Q: The target is thymidylate kinase from Immutovirus, and the binder is a 73-residue minibinder. It covers a patch made of helices and their neighbouring loops, where acidic, aromatic, polar and greasy side chains sit close together. These are the two chains.
Target: MKRIALVGASSVGKTTVYELLKDRLPEFNFINESTRTVGKYGFPINEDGTSETQLAISSFHLEALLQPGDVILDRCYLDLVVYSTYMENISDSTYNYILDTWMRVAKEYTHFIYFPIEFASVDDGVRSVNEGWRDAIDKQFENNLKAIKALGGDYLTVTGSPKQRVEQILNYIK
Starting binder: DKKDKREKRQLQMIAMYLEQKIELLKKMEEALKNFGDDSDDKKEVKDLLKEFIDFFEEMLDDVREERKELDKE
Which residues meet?

A: The binder's first helix does the work. Near its start, Lys2 forms a salt bridge with the target's Glu88, and Arg6 lies against Tyr86. Arg9 is the busiest residue: its side chain hydrogen-bonds to the backbone of Ser84, Met87 and Ile90 and pairs with Asp92, while its own backbone bonds to Tyr95. Further along, Met13, Met16, Tyr17, Gln20 and Lys21 cover a greasier stretch around the target's Leu99, Met103, Ala147 and Leu151.

Q: How are the outcomes known?

A: By computation only: the structures are modelled, and each change in binding is a prediction from scoring those modelled interfaces. Nothing here is measured.

Q: The first mutant has M16K and Y17N. Met16 packs against the target's Leu99 and Met103; Tyr17 hydrogen-bonds to Trp102 and Asn144 and packs on Met103, Asn144, Ala147 and Leu151. Judge it: does binding to the target drop?

A: Yes, it is predicted to drop a long way, so the start remains the running best. The model gives no reliable placement for the new side chains. A likely reason is that two large, partly or wholly greasy residues give way to polar ones at once.

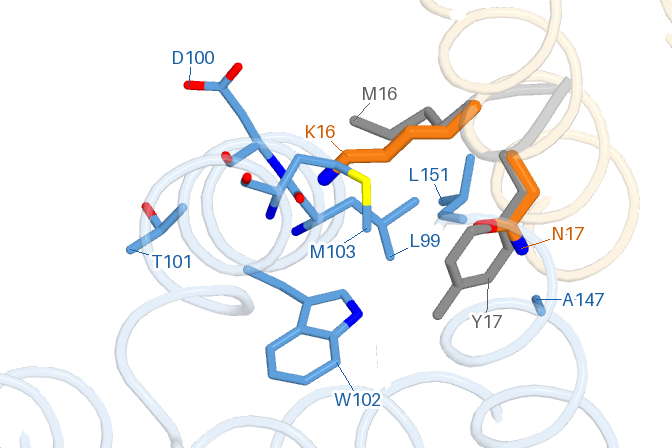
Binder changes M16K and Y17N near the target's Leu99, Trp102, Met103 and Leu151, with old side chains gray, new ones orange and target residues blue. Dashes in these pictures mark polar contacts in a single prediction; the text follows the consensus of the predictions, so the two can differ.

Q: Next, K5H with Q12E. Lys5 only grazes the target's Glu88, Ile90 and Asp92, while Gln12 packs on Tyr95 and Leu99 and hydrogen-bonds to Asn96. Is binding diminished?

A: Yes, diminished, by prediction, and the mutant is set aside. Its new contacts can't be read with confidence. Histidine carries less positive charge than lysine, which may matter near acidic Glu88 and Asp92, but the two changes can't be separated.

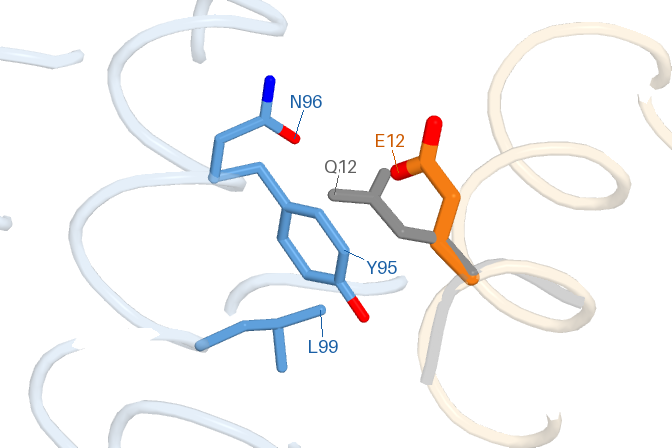
Binder change Q12E beside the target's Tyr95, Asn96 and Leu99, laid onto the earlier design's pose.

Q: Now four changes to the start: Q10E, M13T, M16K and Y17N. Gln10 hydrogen-bonds to the target's Tyr86, Met13 packs on Leu99, and Met16 and Tyr17 have the contacts already described. Is this mutant predicted to bind more weakly than the running best, or more strongly?

A: More weakly, most likely, and by a wide margin; the start stays in place. The modelled pose is too uncertain to list new contacts. Three of the changes put smaller or more polar side chains against the greasy stretch, which probably costs packing.

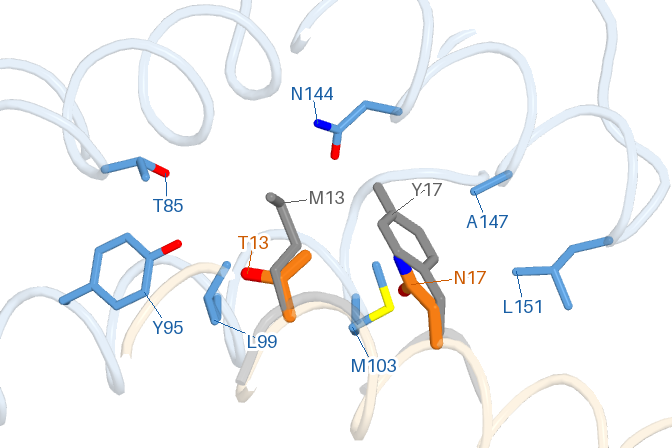
Binder changes M13T and Y17N near the target's Leu99, Met103, Asn144 and Ala147, laid onto the earlier design's pose.

Q: Take R9L and M16V. Arg9 has its hydrogen bonds, its packing on the target's Thr85 and Tyr95, and its salt bridge to Asp92; Met16 packs on Leu99 and Met103. Which direction does binding move?

A: Downward, the prediction says, and neither change is kept. The interface isn't modelled clearly enough to show what replaces the old contacts. Leucine has no charge to offer Asp92, so losing arginine is a plausible cause, though M16V may contribute.

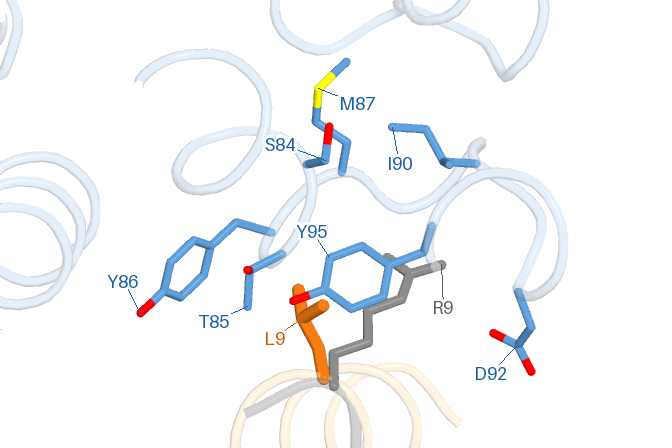
Binder change R9L among the target's Ser84, Met87, Ile90, Asp92 and Tyr95, laid onto the earlier design's pose.

Q: Position 9 changes again in R9N, Q10E and L24Y. Arg9 and Gln10 have the contacts given above, and Leu24 just brushes the target's Leu151. If we swap in this mutant, does the binder hold on any differently?

A: Yes, it is expected to lose much of its hold, so the start carries on. No new contact can be assigned with confidence. Asparagine is shorter than arginine and uncharged, so it can't replace the salt bridge to Asp92; that is the likeliest problem, not a proven one.

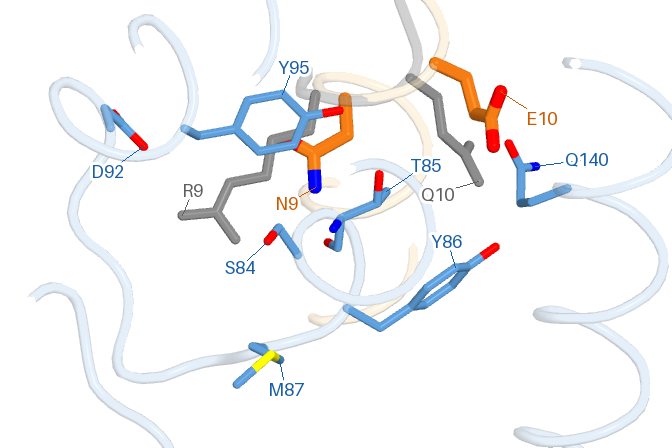
Binder changes R9N and Q10E near the target's Tyr86, Asp92 and Tyr95, laid onto the earlier design's pose.

Q: The next mutant joins R6N to Y17F. Arg6 packs on the target's Tyr86, and Tyr17 combines packing with hydrogen bonds to Trp102 and Asn144. Judge it: does binding drop?

A: Yes, the predicted drop is large, and the running best is unchanged. Where the new side chains settle is unclear. Phenylalanine keeps the ring but can't make tyrosine's side-chain hydrogen bonds, which may explain part of the loss; R6N could account for some too.

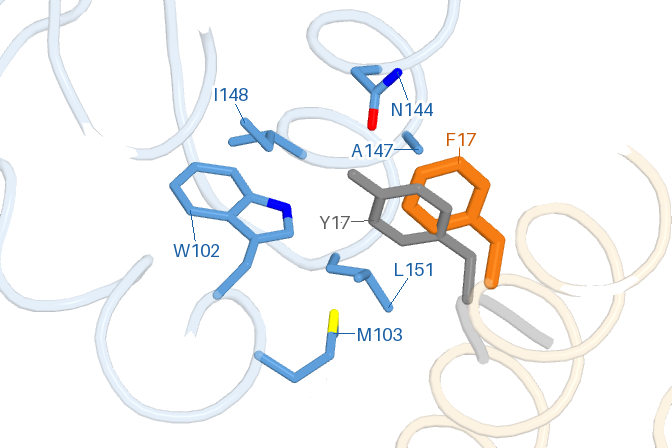
Binder change Y17F near the target's Trp102, Met103, Asn144 and Ala147.

Q: What about K2R, Q12W and Y17N? Lys2 packs on and pairs with the target's Glu88, Gln12 touches Tyr95, Leu99 and Asn96, and Tyr17 is as before. Is binding diminished?

A: Yes, strongly diminished in the prediction, and all three changes are dropped. The model doesn't commit to a new set of contacts. Arginine keeps the positive charge at position 2, so suspicion falls more on bulky Trp12 or on the loss of Tyr17, without deciding between them.

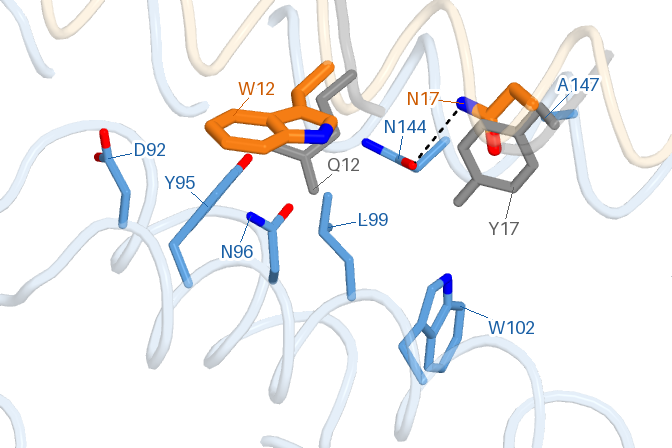
Binder changes Q12W and Y17N near the target's Tyr95, Asn96, Leu99 and Asn144.

Q: Then K3E, Q12T and Y17N. Lys3 has no steady contact with the target; Gln12 and Tyr17 have theirs as described. Is the prediction weaker than the running best, or stronger?

A: Weaker, most likely, and far so; the start still leads. The new arrangement is again unresolved. Both contacting positions receive smaller side chains, so lost reach is a reasonable inference.

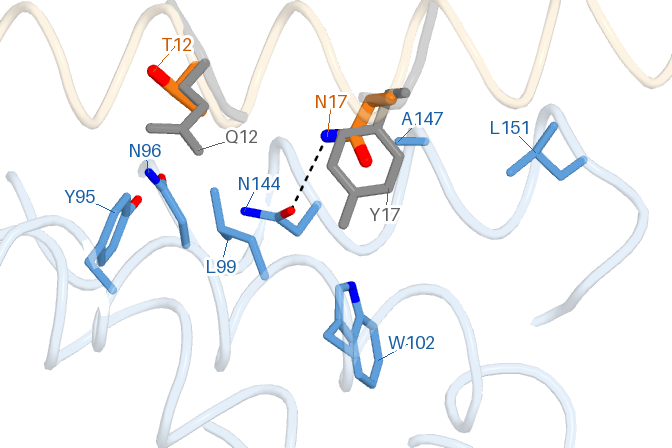
Binder changes Q12T and Y17N near the target's Tyr95, Asn96, Asn144 and Leu151.

Q: Consider K5M, R9E and Q12N. Lys5 grazes the target's Glu88, Ile90 and Asp92, Arg9 pairs with Asp92, and Gln12 bonds to Asn96. Which direction does binding move?

A: Sharply downward, by prediction, and nothing is carried forward. The new contacts can't be stated reliably. R9E puts a negative charge where a positive one faced Asp92, so repulsion is a likely contributor.

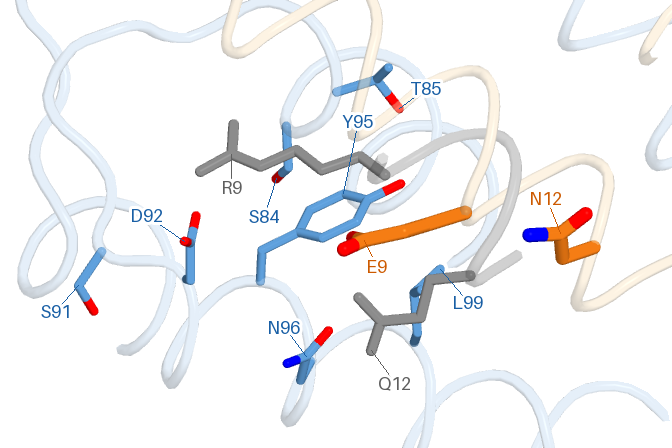
Binder changes R9E and Q12N near the target's Ser84, Asp92, Tyr95 and Asn96.

Q: Four changes come next, still to the start: R6F, Y17N, Q20A and L24Y. Arg6 packs on the target's Tyr86; Tyr17 has its bonds and packing; Gln20 packs on Met103 and Leu151; Leu24 brushes Leu151. Does the binder hold on any differently?

A: Yes, it is predicted to hold on better, and this mutant becomes the running best. Phe6 now packs on the target's Tyr86, Met87 and Glu88, and Tyr24 packs on Leu151. Asn17 keeps the bond to Asn144 and packing on Ala147, while Ala20 keeps only Leu151. The added aromatic contacts may outweigh what is given up at 17 and 20. Y17N also appeared in mutants predicted to be weaker, so its effect seems to depend on its companions.

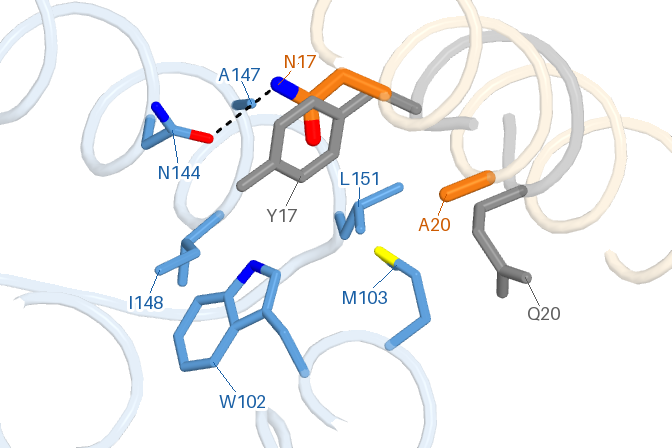
Binder changes Y17N and Q20A near the target's Trp102, Met103, Asn144 and Leu151.

Q: On that new background, try R9V, Q12Y, M16Y and K21F. Arg9 and Gln12 keep their earlier roles, Met16 packs on the target's Leu99, Trp102 and Met103, and Lys21 lightly touches Ala150 and Leu151. Judge it: does binding drop?

A: Yes, a large drop is predicted, so the running best stands. The modelled placement is too doubtful to name replacements. Valine can't form arginine's salt bridge to Asp92, a probable factor among four changes.

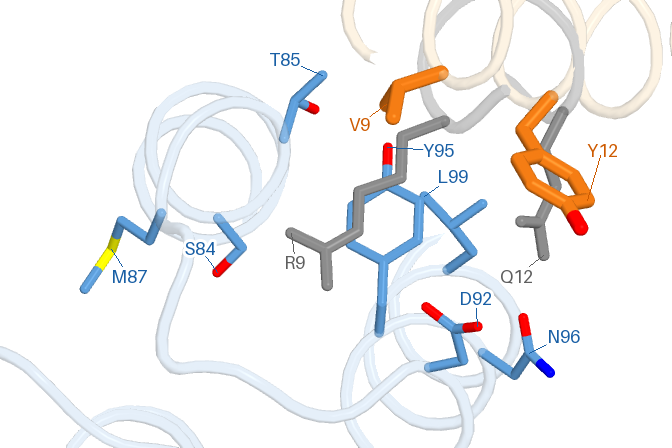
Binder changes R9V and Q12Y near the target's Met87, Asp92, Tyr95 and Leu99, laid onto the earlier design's pose.

Q: K5H returns, now with M13I. Lys5 hydrogen-bonds to the backbone of the target's Glu88, and Met13 packs on Thr85, Gln140 and Asn144. Is binding diminished?

A: Yes, the prediction has it diminished, and the mutant isn't kept. His5 only skims Asp92. Ile13 stays on Thr85 and gains Tyr95 and Leu99, but leaves Gln140 and Asn144; Arg9's backbone bond to Tyr95 also disappears. The lost hydrogen bonds are the likelier cause, though the changes can't be told apart.

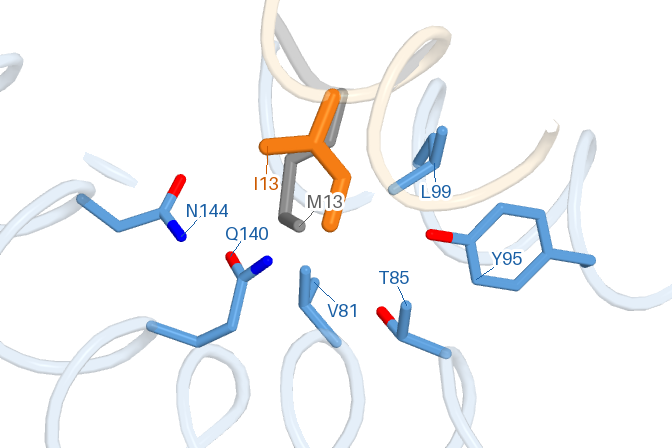
Binder change M13I near the target's Thr85, Tyr95, Leu99, Gln140 and Asn144.

Q: Now M16K and K21I. Met16 packs on the target's Leu99, Trp102 and Met103, and Lys21 has only slight contact with Ala150 and Leu151. Is this one predicted to bind more weakly than the running best, or more strongly?

A: More strongly, most likely, and both changes are carried forward. Lys16 still packs on Leu99 and Met103 and gains a salt bridge to the target's Asp100, while Ile21 packs on Ala147, Ala150 and Leu151. Met13 gains Leu99, though Gln12 loses its packing on Tyr95. Matching charge to acid and grease to grease plausibly helps, but the pair can't be split.

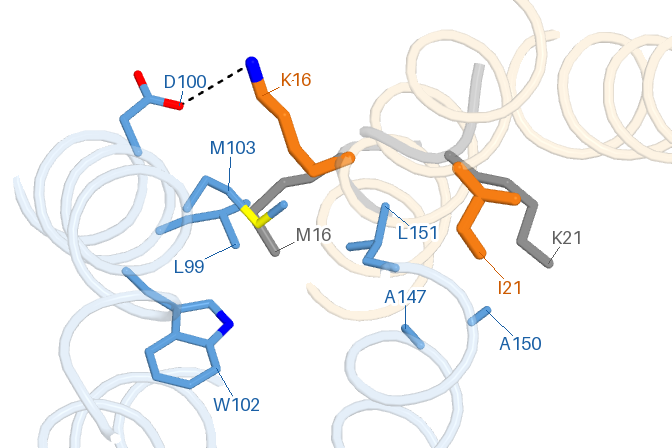
Binder changes M16K and K21I near the target's Leu99, Asp100, Ala147, Ala150 and Leu151.

Q: Next, E7R, Q10E and Q12E. Glu7 has no steady target contact, Gln10 bonds to and packs on the target's Tyr86, and Gln12 bonds to Asn96 and packs on Leu99. Which direction does binding move?

A: Upward, by prediction, which gives a new running best. Glu10 keeps both contacts with Tyr86 and Arg7 still has no steady one. Glu12 is left with only slight touches on Tyr95, Asn96 and Leu99, and Lys5 loses a hydrogen bond to the backbone of Ile90. These contacts don't explain the gain.

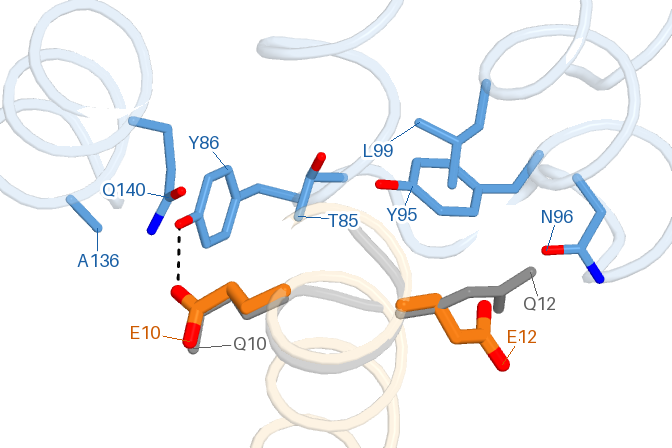
Binder changes Q10E and Q12E near the target's Tyr86, Tyr95, Asn96 and Leu99.

Q: Building on that, R9N, E12T, M13T and L32V. Arg9 now also packs on the target's Ile90, Glu12 touches lightly, Met13 packs on Thr85, Leu99, Gln140 and Asn144, and Leu32 has no steady contact. Does the binder hold on any differently?

A: Yes, it is predicted to lose a great deal of hold, and the running best is unchanged. No dependable new contacts emerge. R9N gives up the charge facing Asp92 and M13T gives up greasy bulk, so either could be to blame.

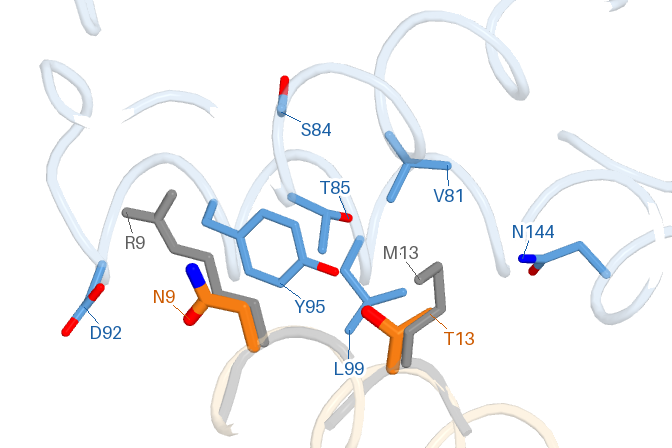
Binder changes R9N and M13T near the target's Thr85, Asp92, Leu99 and Asn144, laid onto the earlier design's pose.

Q: Strip that back to R9N and M13T alone, with the same old contacts at both positions. Judge it: does binding drop?

A: Yes, again far down in the prediction, so neither is adopted. The new pose remains unsettled. Since the loss appears without E12T or L32V, those two aren't needed to produce it; lost charge and lost bulk remain the likely reasons.

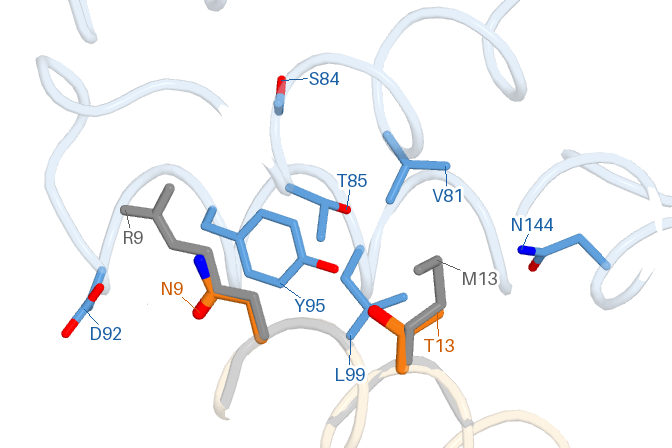
Binder changes R9N and M13T near the target's Ser84, Asp92, Tyr95 and Leu99, laid onto the earlier design's pose.

Q: Leave Met13 alone and pair R9N with F56Y. Phe56 sits on the binder's second helix, with no steady target contact. Is binding diminished?

A: Yes, greatly diminished, the prediction says, and the running best holds. Replacement contacts can't be trusted here either. With position 56 away from the interface, losing Arg9's charge is the chief suspect, though F56Y isn't strictly ruled out.

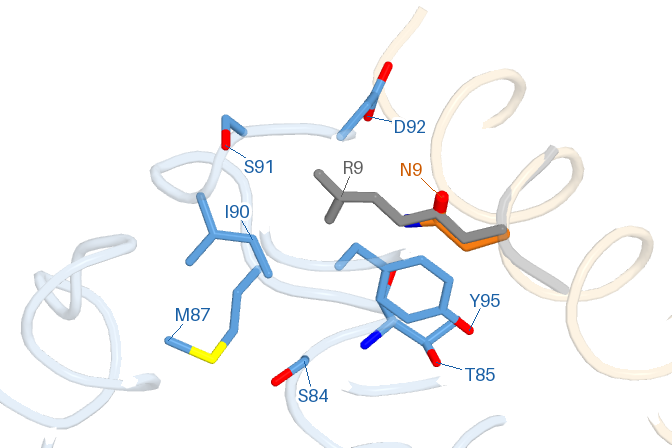
Binder change R9N near the target's Ser84, Met87, Ile90, Asp92 and Tyr95, laid onto the earlier design's pose.

Q: And K2L, R9V, K16R and N17S? Lys2 pairs with the target's Glu88, Arg9 with Asp92 and Lys16 with Asp100, while Asn17 bonds to Asn144 and packs on Ala147. Is the prediction weaker, or stronger?

A: Weaker, most likely, and by a large margin; the mutant is rejected. Its contacts aren't confidently modelled. K2L and R9V remove two positive charges that face acids, a likely cause, whereas K16R keeps its charge.

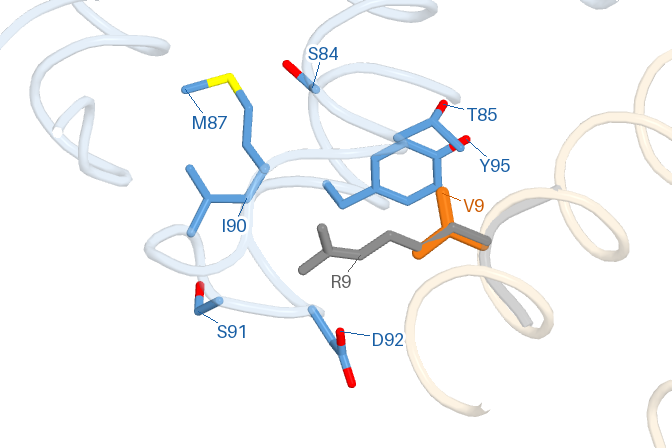
Binder change R9V near the target's Thr85, Met87, Ile90 and Asp92, laid onto the earlier design's pose.

Q: Which design finishes on top?

A: The one carrying R6F, E7R, Q10E, Q12E, M16K, Y17N, Q20A, K21I and L24Y, predicted to bind far better than the start.
Final binder: DKKDKFRKRELEMIAKNLEAIIEYLKKMEEALKNFGDDSDDKKEVKDLLKEFIDFFEEMLDDVREERKELDKE

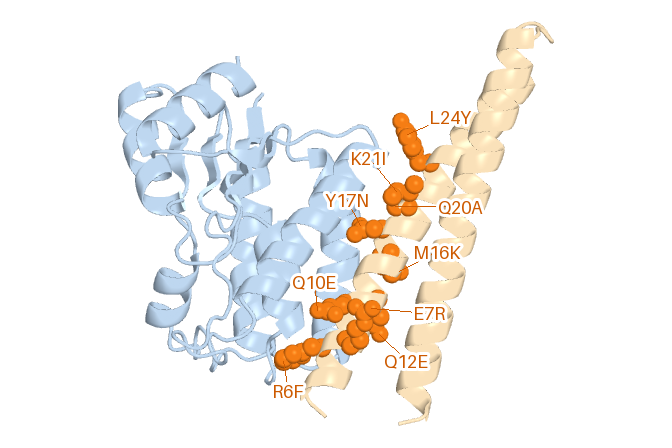
The whole final complex, with the target pale blue, the binder pale orange and the side chains that differ from the start as orange spheres.

Q: What does this target want from a binder?

A: The predictions favor positive charge where the target is acidic: Lys2 at Glu88, Lys16 at Asp100 and, above all, Arg9 at Asp92. Leucine, asparagine, glutamate and valine at position 9 all came with predicted losses, always in company, though once beside only a change away from the interface. Lys5 also looks worth keeping, since histidine there appeared only in mutants with weaker predictions.

Next come greasy and aromatic side chains: Phe6 around Tyr86 and Met87, Met13 by Thr85 and Leu99, and Ile21 and Tyr24 by Leu151. Threonine and isoleucine at position 13 appeared only in losing combinations. Position 17 seems to need a group that can bond to Asn144; asparagine serves in the final setting, but not in every earlier one. Glu10 keeps its contacts with Tyr86 in the final design, though it also appeared in losing combinations, and the case for Glu12 is just as mixed. What the predictions advise against most is giving up Arg9, then trading away greasy contacts without gaining others in return.